A binder to this site on the putative pre-16S rRNA nuclease from unclassified Elusimicrobiota had to cover exposed hydrocarbon while accommodating the charges around it. Leucine, isoleucine, proline and phenylalanine lay among basic and acidic side chains, which are costly to strip of water unless they find a polar partner. All structures and binding effects described here were computed, and none was measured.

Target sequence: MRILAIDYGEKRIGLAVSDPLGITAQPYATLQKDGTELNKLLDIIKEKEVTKIIIGLPINMNGTKGESAARVESFVEFLKTKITLEIEFVDERLSTKEVTDRLIEFDMSREKRRQNVDKLAATLILETYLNKNEIYRS

Starting sequence of the 92-residue minibinder: NFPEKDFSPISKKLEKGIKKLQKLYDEVREIGESEDYDYEKMDDLEAQFYELMDVVDIILAKAKKSKNKIDRQFYRMFLILHREFILAMLLR

Predicted starting complex, target first:
């Protein structure tokens, strides 16, 4: 069972994949939204034999939905016309906060670092999903 | 700390994985702190990380479900280090 996590941004799409056993989240790719991204995404889904997709839903910290959430929902509706895989929305507020907190510590002038931020966001979304049944850490 | 001779085969394999990942983490951190950021070395370390993850996925799955408490502790230790490595690799 391989799960693909998607962080759907304005300019880029961050991707993370699980191992085939669904244990760890691994950063995978960043796609530019230049009109080729859907075909590239479909190729990845086939090549990695993805069986489930999760996608971050960018809810504002106060719990309301805005334009970003609407764009994600529209993308999912379009993706459903091309694939039949299960697609689950996940709340990305905590994962987004962790990325944002770490970014304060770094200079974001490097283009590679900006691309890596998208992959990191997707990876943290997937990691949280894979560990959701762990109530306590000791 | 537990004596090494009491570790299960699962824990012994995970300990080796943790040591390898710790070494990769230390190397990534050193690159991030240097004046001359070595992009080729960073790419090599990233490749080594993915190779390690391919090797350890089965043992991690076994450790997660193990009845042995020490196996589960090593599983959690690996996950903590894995997260810190990803942060360091992608943000440094």
């Amino acid at each position: 069972m391989r799960i693909l996590a998607i962080d759907y941004g304005e300019k880029r799409i961050g991707l993370a994949v699980s191992d085939p056993l669904g244990i760890t989240a691994q950063p995978y790719a960043t796609l530019q939204k230049d009109g080729t991204e859907l075909n590239k995404l479909l190729d990845i889904i086939k090549e990695k034999e993805v069986t489930k997709i999760i996608i971050g839903l960018p809810i504002n910290m106060n719990g309301t939905k805005g334009e970003s959430a609407a764009r994600v929902e529209s993308f999912v509706e379009f993706l459903k016309t091309k694939i039949t895989l299960e697609i689950e929305f996940v709340d990305e507020r905590l994962s987004t906060k962790e990325v944002t907190d770490r970014l304060i510590e770094f200079d974001m002038s490097r283009e590679k670092r900006r691309q890596n931020v998208d992959k990191l966001a997707a990876t943290l979304i997937l990691e949280t999903y894979l560990n959701k049944n762990e109530i306590y850490r000791s | 700390n537990f004596p090494e001779k009491d570790f299960s085969p699962i824990s012994k394999k995970l300990e080796k994985g943790i040591k390898k990942l710790q070494k990769l983490y230390d190397e990534v951190r050193e690159i991030g702190e240097s004046e001359d950021y070595d992009y080729e070395k960073m790419d090599d370390l990233e490749a080594q990380f993915y190779e390690l993850m391919d090797v350890v996925d089965i043992i991690l799955a076994k450790a997660k479900k193990s009845k042995n408490k020490i196996d589960r502790q090593f599983y959690r230790m690996f996950l903590i280090l894995h997260r810190e490595f990803i942060l360091a690799m992608l943000l440094r």

The starting design, which served as the first running best, met the target mainly through its second and third helices. Helix 2 lay along the target's loop and strand from Asp19 to Pro27, while helix 3 reached across Pro27 and the helices bearing Arg102 and Leu120.

## Round 1: position 87

Changing leucine 87 to tryptophan in helix 3 was predicted to be neutral, and the running best stood. The indole kept leucine's contacts with target Arg102 and Leu120 and added Val99 and Leu124, while binder Leu91 shifted its packing away from Arg102. Wider contact alone brought no predicted gain.

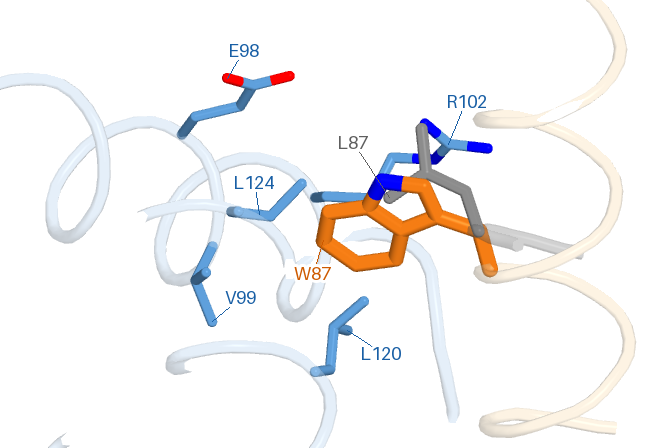
Leucine 87 (gray) to tryptophan (orange), with target Glu98, Val99, Arg102, Leu120 and Leu124 in blue. Dashes in these pictures mark polar contacts in a single prediction; only those that persist from model to model count as bonds in the text.

## Round 2: positions 58 and 92

With isoleucine 58 to proline in helix 2 and arginine 92 to valine at the C-terminus, predicted affinity was far higher, and both substitutions were carried forward. Pro58 rested against target Leu21, which isoleucine had only grazed. Val92 gained packing against target Phe106, and its backbone hydrogen bond moved from Arg113 to Arg110. Removing a positive charge near these arginines may have helped, but neither substitution was tested alone.

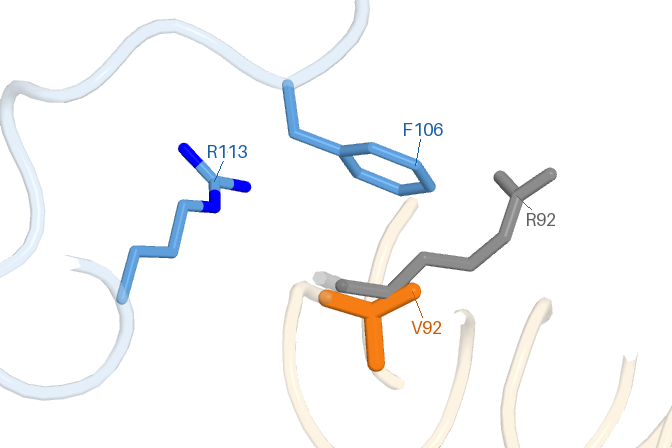
Arginine 92 to valine, with target Phe106 and Arg113.

## Round 3: position 79

The substitution of leucine 79 to glutamate in helix 3 was predicted to be strongly deleterious and was discarded. Leucine had made only marginal contact with target Thr24, Glu127 and Asn131. The variant could not be placed reliably on the target, so repulsion from Glu127 remained a conjecture.

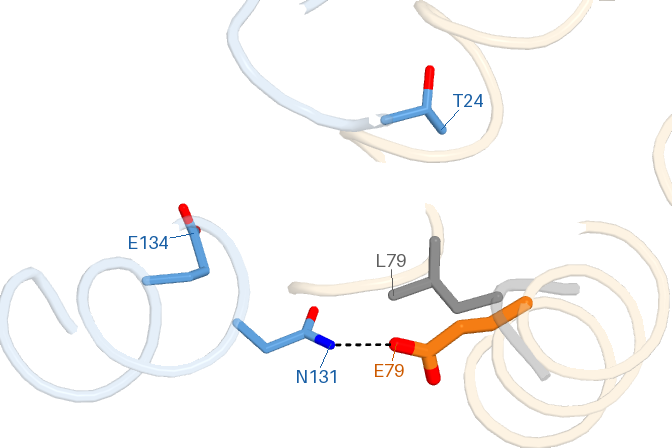
Leucine 79 to glutamate, with target Thr24, Asn131 and Glu134.

## Round 4: position 60

The modelled interaction became weaker on changing leucine 60 to isoleucine in helix 2, so leucine stayed. Isoleucine preserved the contact with target Ile23 and also reached Thr24, which left the loss unexplained by contacts.

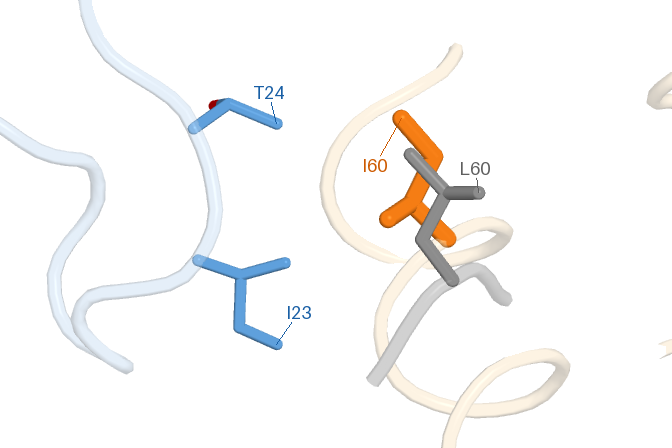
Leucine 60 to isoleucine, with target Ile23 and Thr24.

## Round 5: position 87

A variant carrying leucine 87 to isoleucine was predicted to bind more tightly and became the running best. The side chain stayed against target Arg102 but exchanged Leu120 for Phe106. Since the larger tryptophan had been neutral, the direction of packing probably mattered more than its extent.

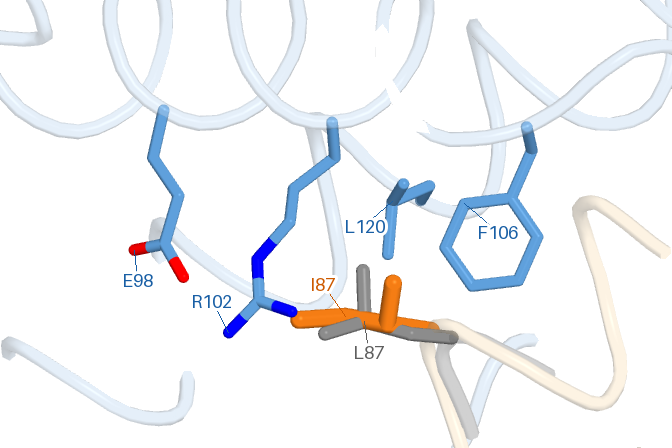
Leucine 87 to isoleucine, with target Glu98, Arg102, Phe106 and Leu120.

## Round 6: position 29

Predicted affinity was essentially unchanged by arginine 29 to lysine in helix 1, and arginine was retained. Lysine kept the charge but largely withdrew from target Phe106, on which arginine had rested. The hydrogen bond from binder Tyr75 to target Asn131 also disappeared, suggesting that neither contact was critical.

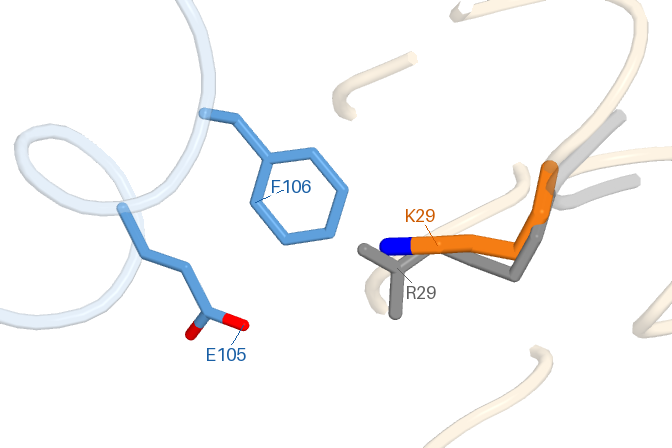
Arginine 29 to lysine, with target Glu105 and Phe106.

## Round 7: position 82

Changing histidine 82 to tryptophan in helix 3 made the modelled interaction far weaker, and the variant was dropped. In the running best, histidine lightly touched target Thr24, Ala25 and Glu127. There may have been too little room for an indole, although the prediction gave no trustworthy arrangement in which to check this.

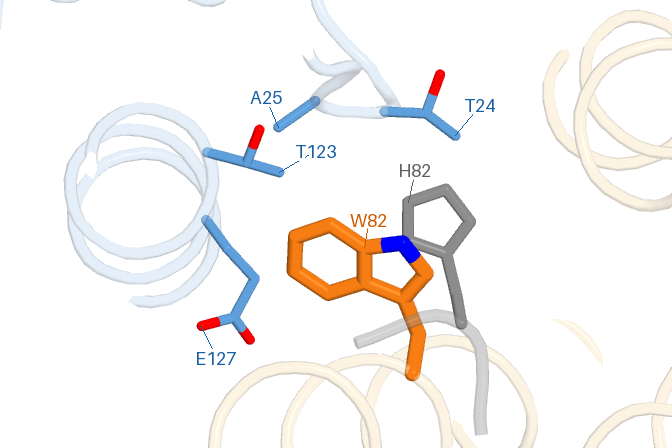
Histidine 82 to tryptophan, with target Thr24, Ala25, Thr123 and Glu127.

## Round 8: positions 29 and 80

Together, arginine 29 to phenylalanine and isoleucine 80 to asparagine were predicted to be deleterious, and neither was kept. Phe29 only brushed target Phe106, losing arginine's closer packing. Position 80, in helix 3, had no persistent target contact in either form. Asparagine there might have disturbed the binder's own fold, but the two effects could not be separated.

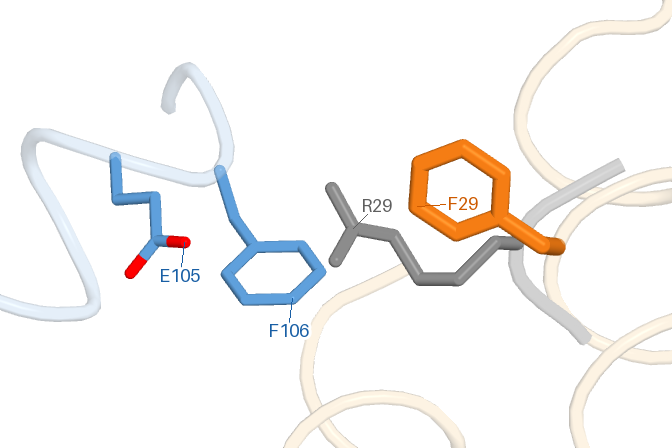
Arginine 29 to phenylalanine, with target Glu105 and Phe106.

## Round 9: position 91

With leucine 91 to tryptophan at the end of helix 3, the binder was predicted to bind far more weakly, so leucine remained. It had nestled among target Arg102, Leu103, Phe106, Met108 and Leu120. Tryptophan gave up Arg102 and Leu120 for Arg113 and Val117, and neighbouring binder Val92 lost Phe106. The ring appeared too large for leucine's place.

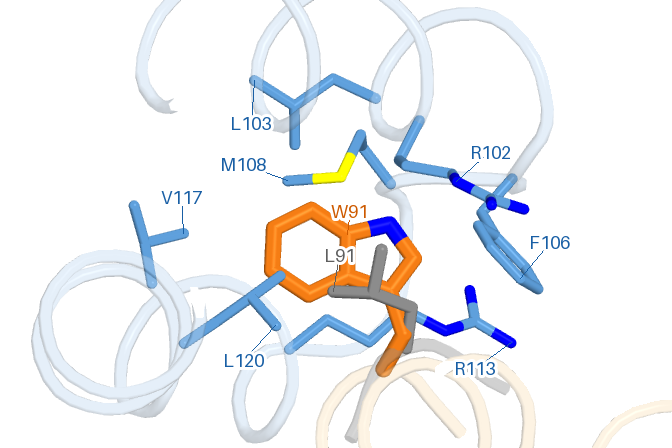
Leucine 91 to tryptophan, with target Arg102, Leu103, Phe106, Met108, Arg113, Val117 and Leu120.

## Round 10: positions 61 and 90

Combining alanine 61 to tryptophan in helix 2 with leucine 90 to serine in helix 3 lowered predicted affinity, and the pair was set aside. Trp61 added target Leu21 to alanine's contact with Ile23. Ser90 kept the backbone hydrogen bond to target Asn116 and the contact with Leu120, but lost packing against Pro27, Asn116 and Lys119. That loss was a plausible cause, though not an isolated one.

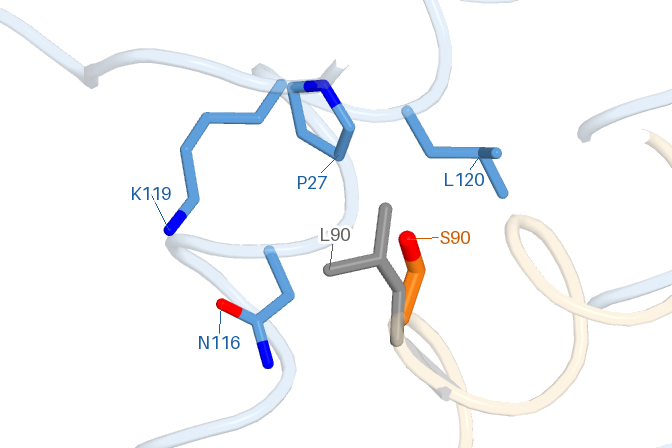
Leucine 90 to serine, with target Pro27, Asn116, Lys119 and Leu120.

## Round 11: positions 75 and 87

Tyrosine 75 to isoleucine and isoleucine 87 to phenylalanine, both in helix 3, were jointly predicted to be highly deleterious and were not adopted. Ile75 lacked tyrosine's hydrogen bond to target Asn131 and its packing against Glu134. Phe87 kept target Arg102 but left Phe106 for Glu98, Leu120 and Leu124. Either substitution, or both, could have been responsible.

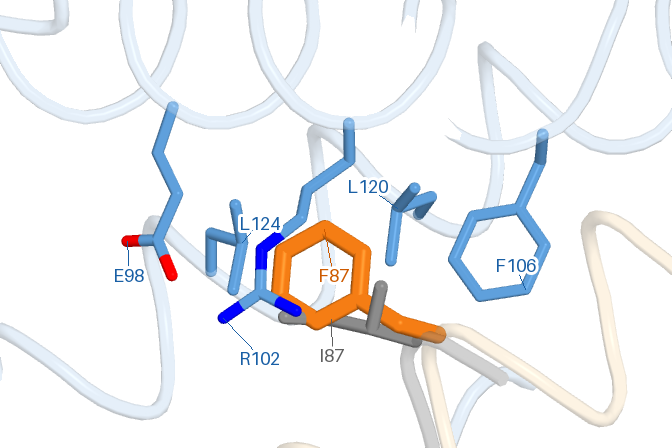
Isoleucine 87 to phenylalanine, with target Glu98, Arg102, Phe106, Leu120 and Leu124.

## Round 12: positions 83 and 90

When arginine 83 to lysine accompanied leucine 90 to tyrosine in helix 3, the modelled interaction became much weaker, and the running best was unchanged. Lys83 retained the salt bridge to target Glu98 but not the one to Glu127. Tyr90 lost leucine's contact with target Leu120. This pair alone could not show which loss mattered.

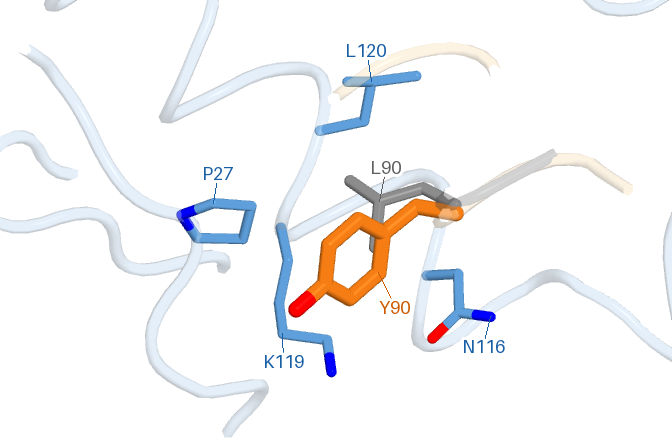
Leucine 90 to tyrosine in the paired variant, with target Pro27, Asn116, Lys119 and Leu120.

## Round 13: position 90

On its own, leucine 90 to tyrosine gave far lower predicted affinity and was rejected. Tyrosine still met target Pro27, Asn116 and Lys119 but again missed Leu120. It therefore sufficed for a large loss, leaving the effect of Lys83 unresolved. Taken with the serine variant, this suggested a site suited to a medium-sized aliphatic group.

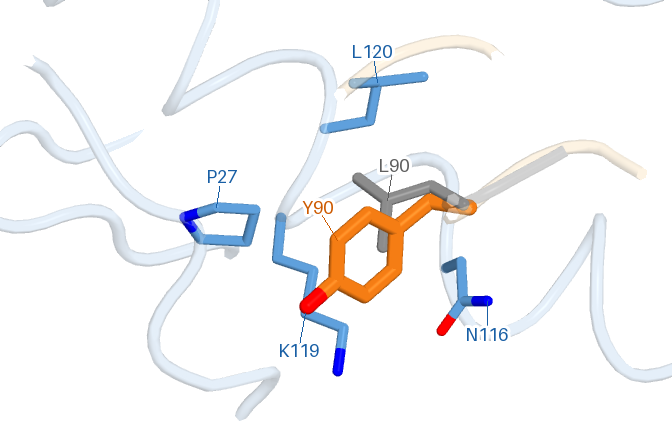
Leucine 90 to tyrosine alone, with target Pro27, Asn116, Lys119 and Leu120.

## Round 14: position 86

The variant with isoleucine 86 to methionine in helix 3 was predicted to bind more weakly and went no further. Both side chains lay against target Pro27 and Thr123, so the contacts offered no explanation. Ordering the more flexible methionine may have cost more entropy.

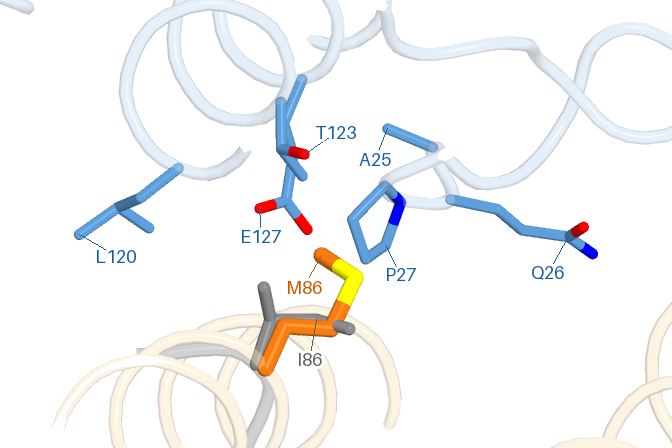
Isoleucine 86 to methionine, with target Pro27, Thr123 and nearby residues.

## Round 15: position 57

Changing aspartate 57 to valine in helix 2 was predicted to be beneficial, and the substitution entered the running best. Aspartate had formed a hydrogen bond to target Thr24, but pressed its negative charge close to Asp19. Valine packed against Asp19 and Leu21 without that charge. Relief of repulsion, together with the new nonpolar contact, probably outweighed the lost hydrogen bond.

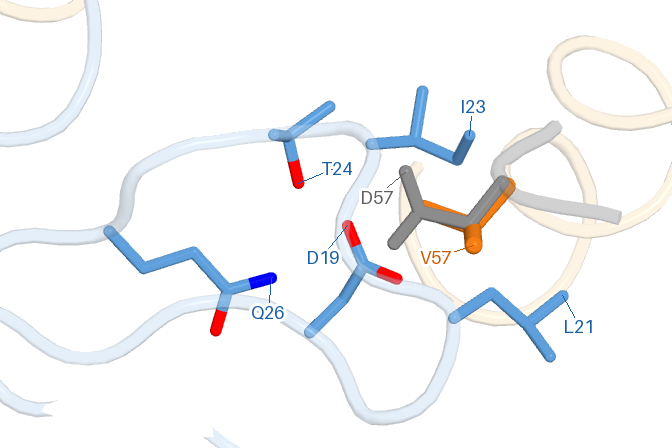
Aspartate 57 to valine, with target Asp19, Leu21, Ile23, Thr24 and Gln26.

## Round 16: position 92

Predicted affinity was lower with valine 92 to lysine, so valine was kept. Lysine still touched target Phe106 but lacked the backbone hydrogen bond that valine by then made to Arg113. Binder Arg29 and Ile87 also lost contact with Phe106. As with the original arginine, a long cationic side chain seemed poorly suited to this basic region.

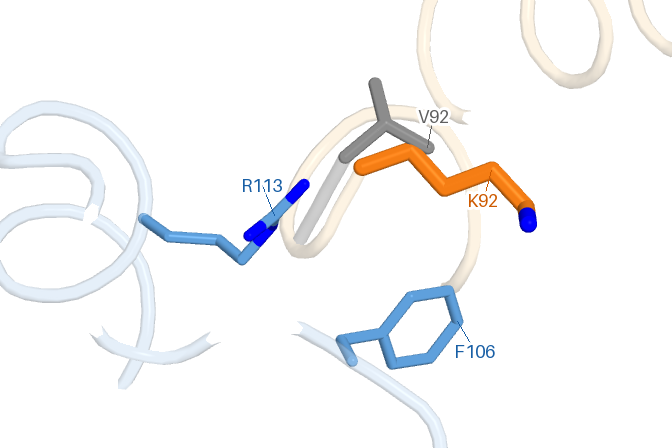
Valine 92 to lysine, with target Phe106 and Arg113.

## What the predictions favored

The best design overall combined aspartate 57 to valine, isoleucine 58 to proline, leucine 87 to isoleucine and arginine 92 to valine. It was predicted to bind far more tightly than the starting design, with a confidently modelled interface.

Final sequence: NFPEKDFSPISKKLEKGIKKLQKLYDEVREIGESEDYDYEKMDDLEAQFYELMDVVVPILAKAKKSKNKIDRQFYRMFLILHREFIIAMLLV

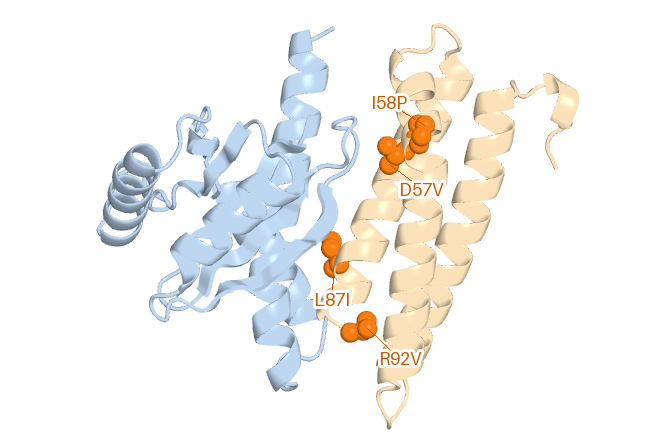
The final complex, with the target pale blue, the binder pale orange and side chains that differ from the start as orange spheres.

Helix 3 carried most of the interface, and there the predictions favored branched aliphatic side chains: Ile86 on target Pro27, Ile87 on Arg102 and Phe106, Leu90 between Pro27 and Leu120, and Leu91 among Leu103, Phe106 and Leu120. Alongside them, binder Arg83 formed salt bridges with target Glu98 and Glu127, and binder Glu84 with Arg102, although their individual worth was not established. At the edges, valine was favored at binder position 57, beside target Asp19, and at position 92, beside Phe106.

The predictions disfavored like charges near the target's own, large aromatic rings at binder positions 82, 90 and 91, and glutamate at 79. Even conservative replacements of binder Leu60 and Ile86 lowered predicted affinity. Overall, they favored matching the target's local shape and charge over simply touching more of it.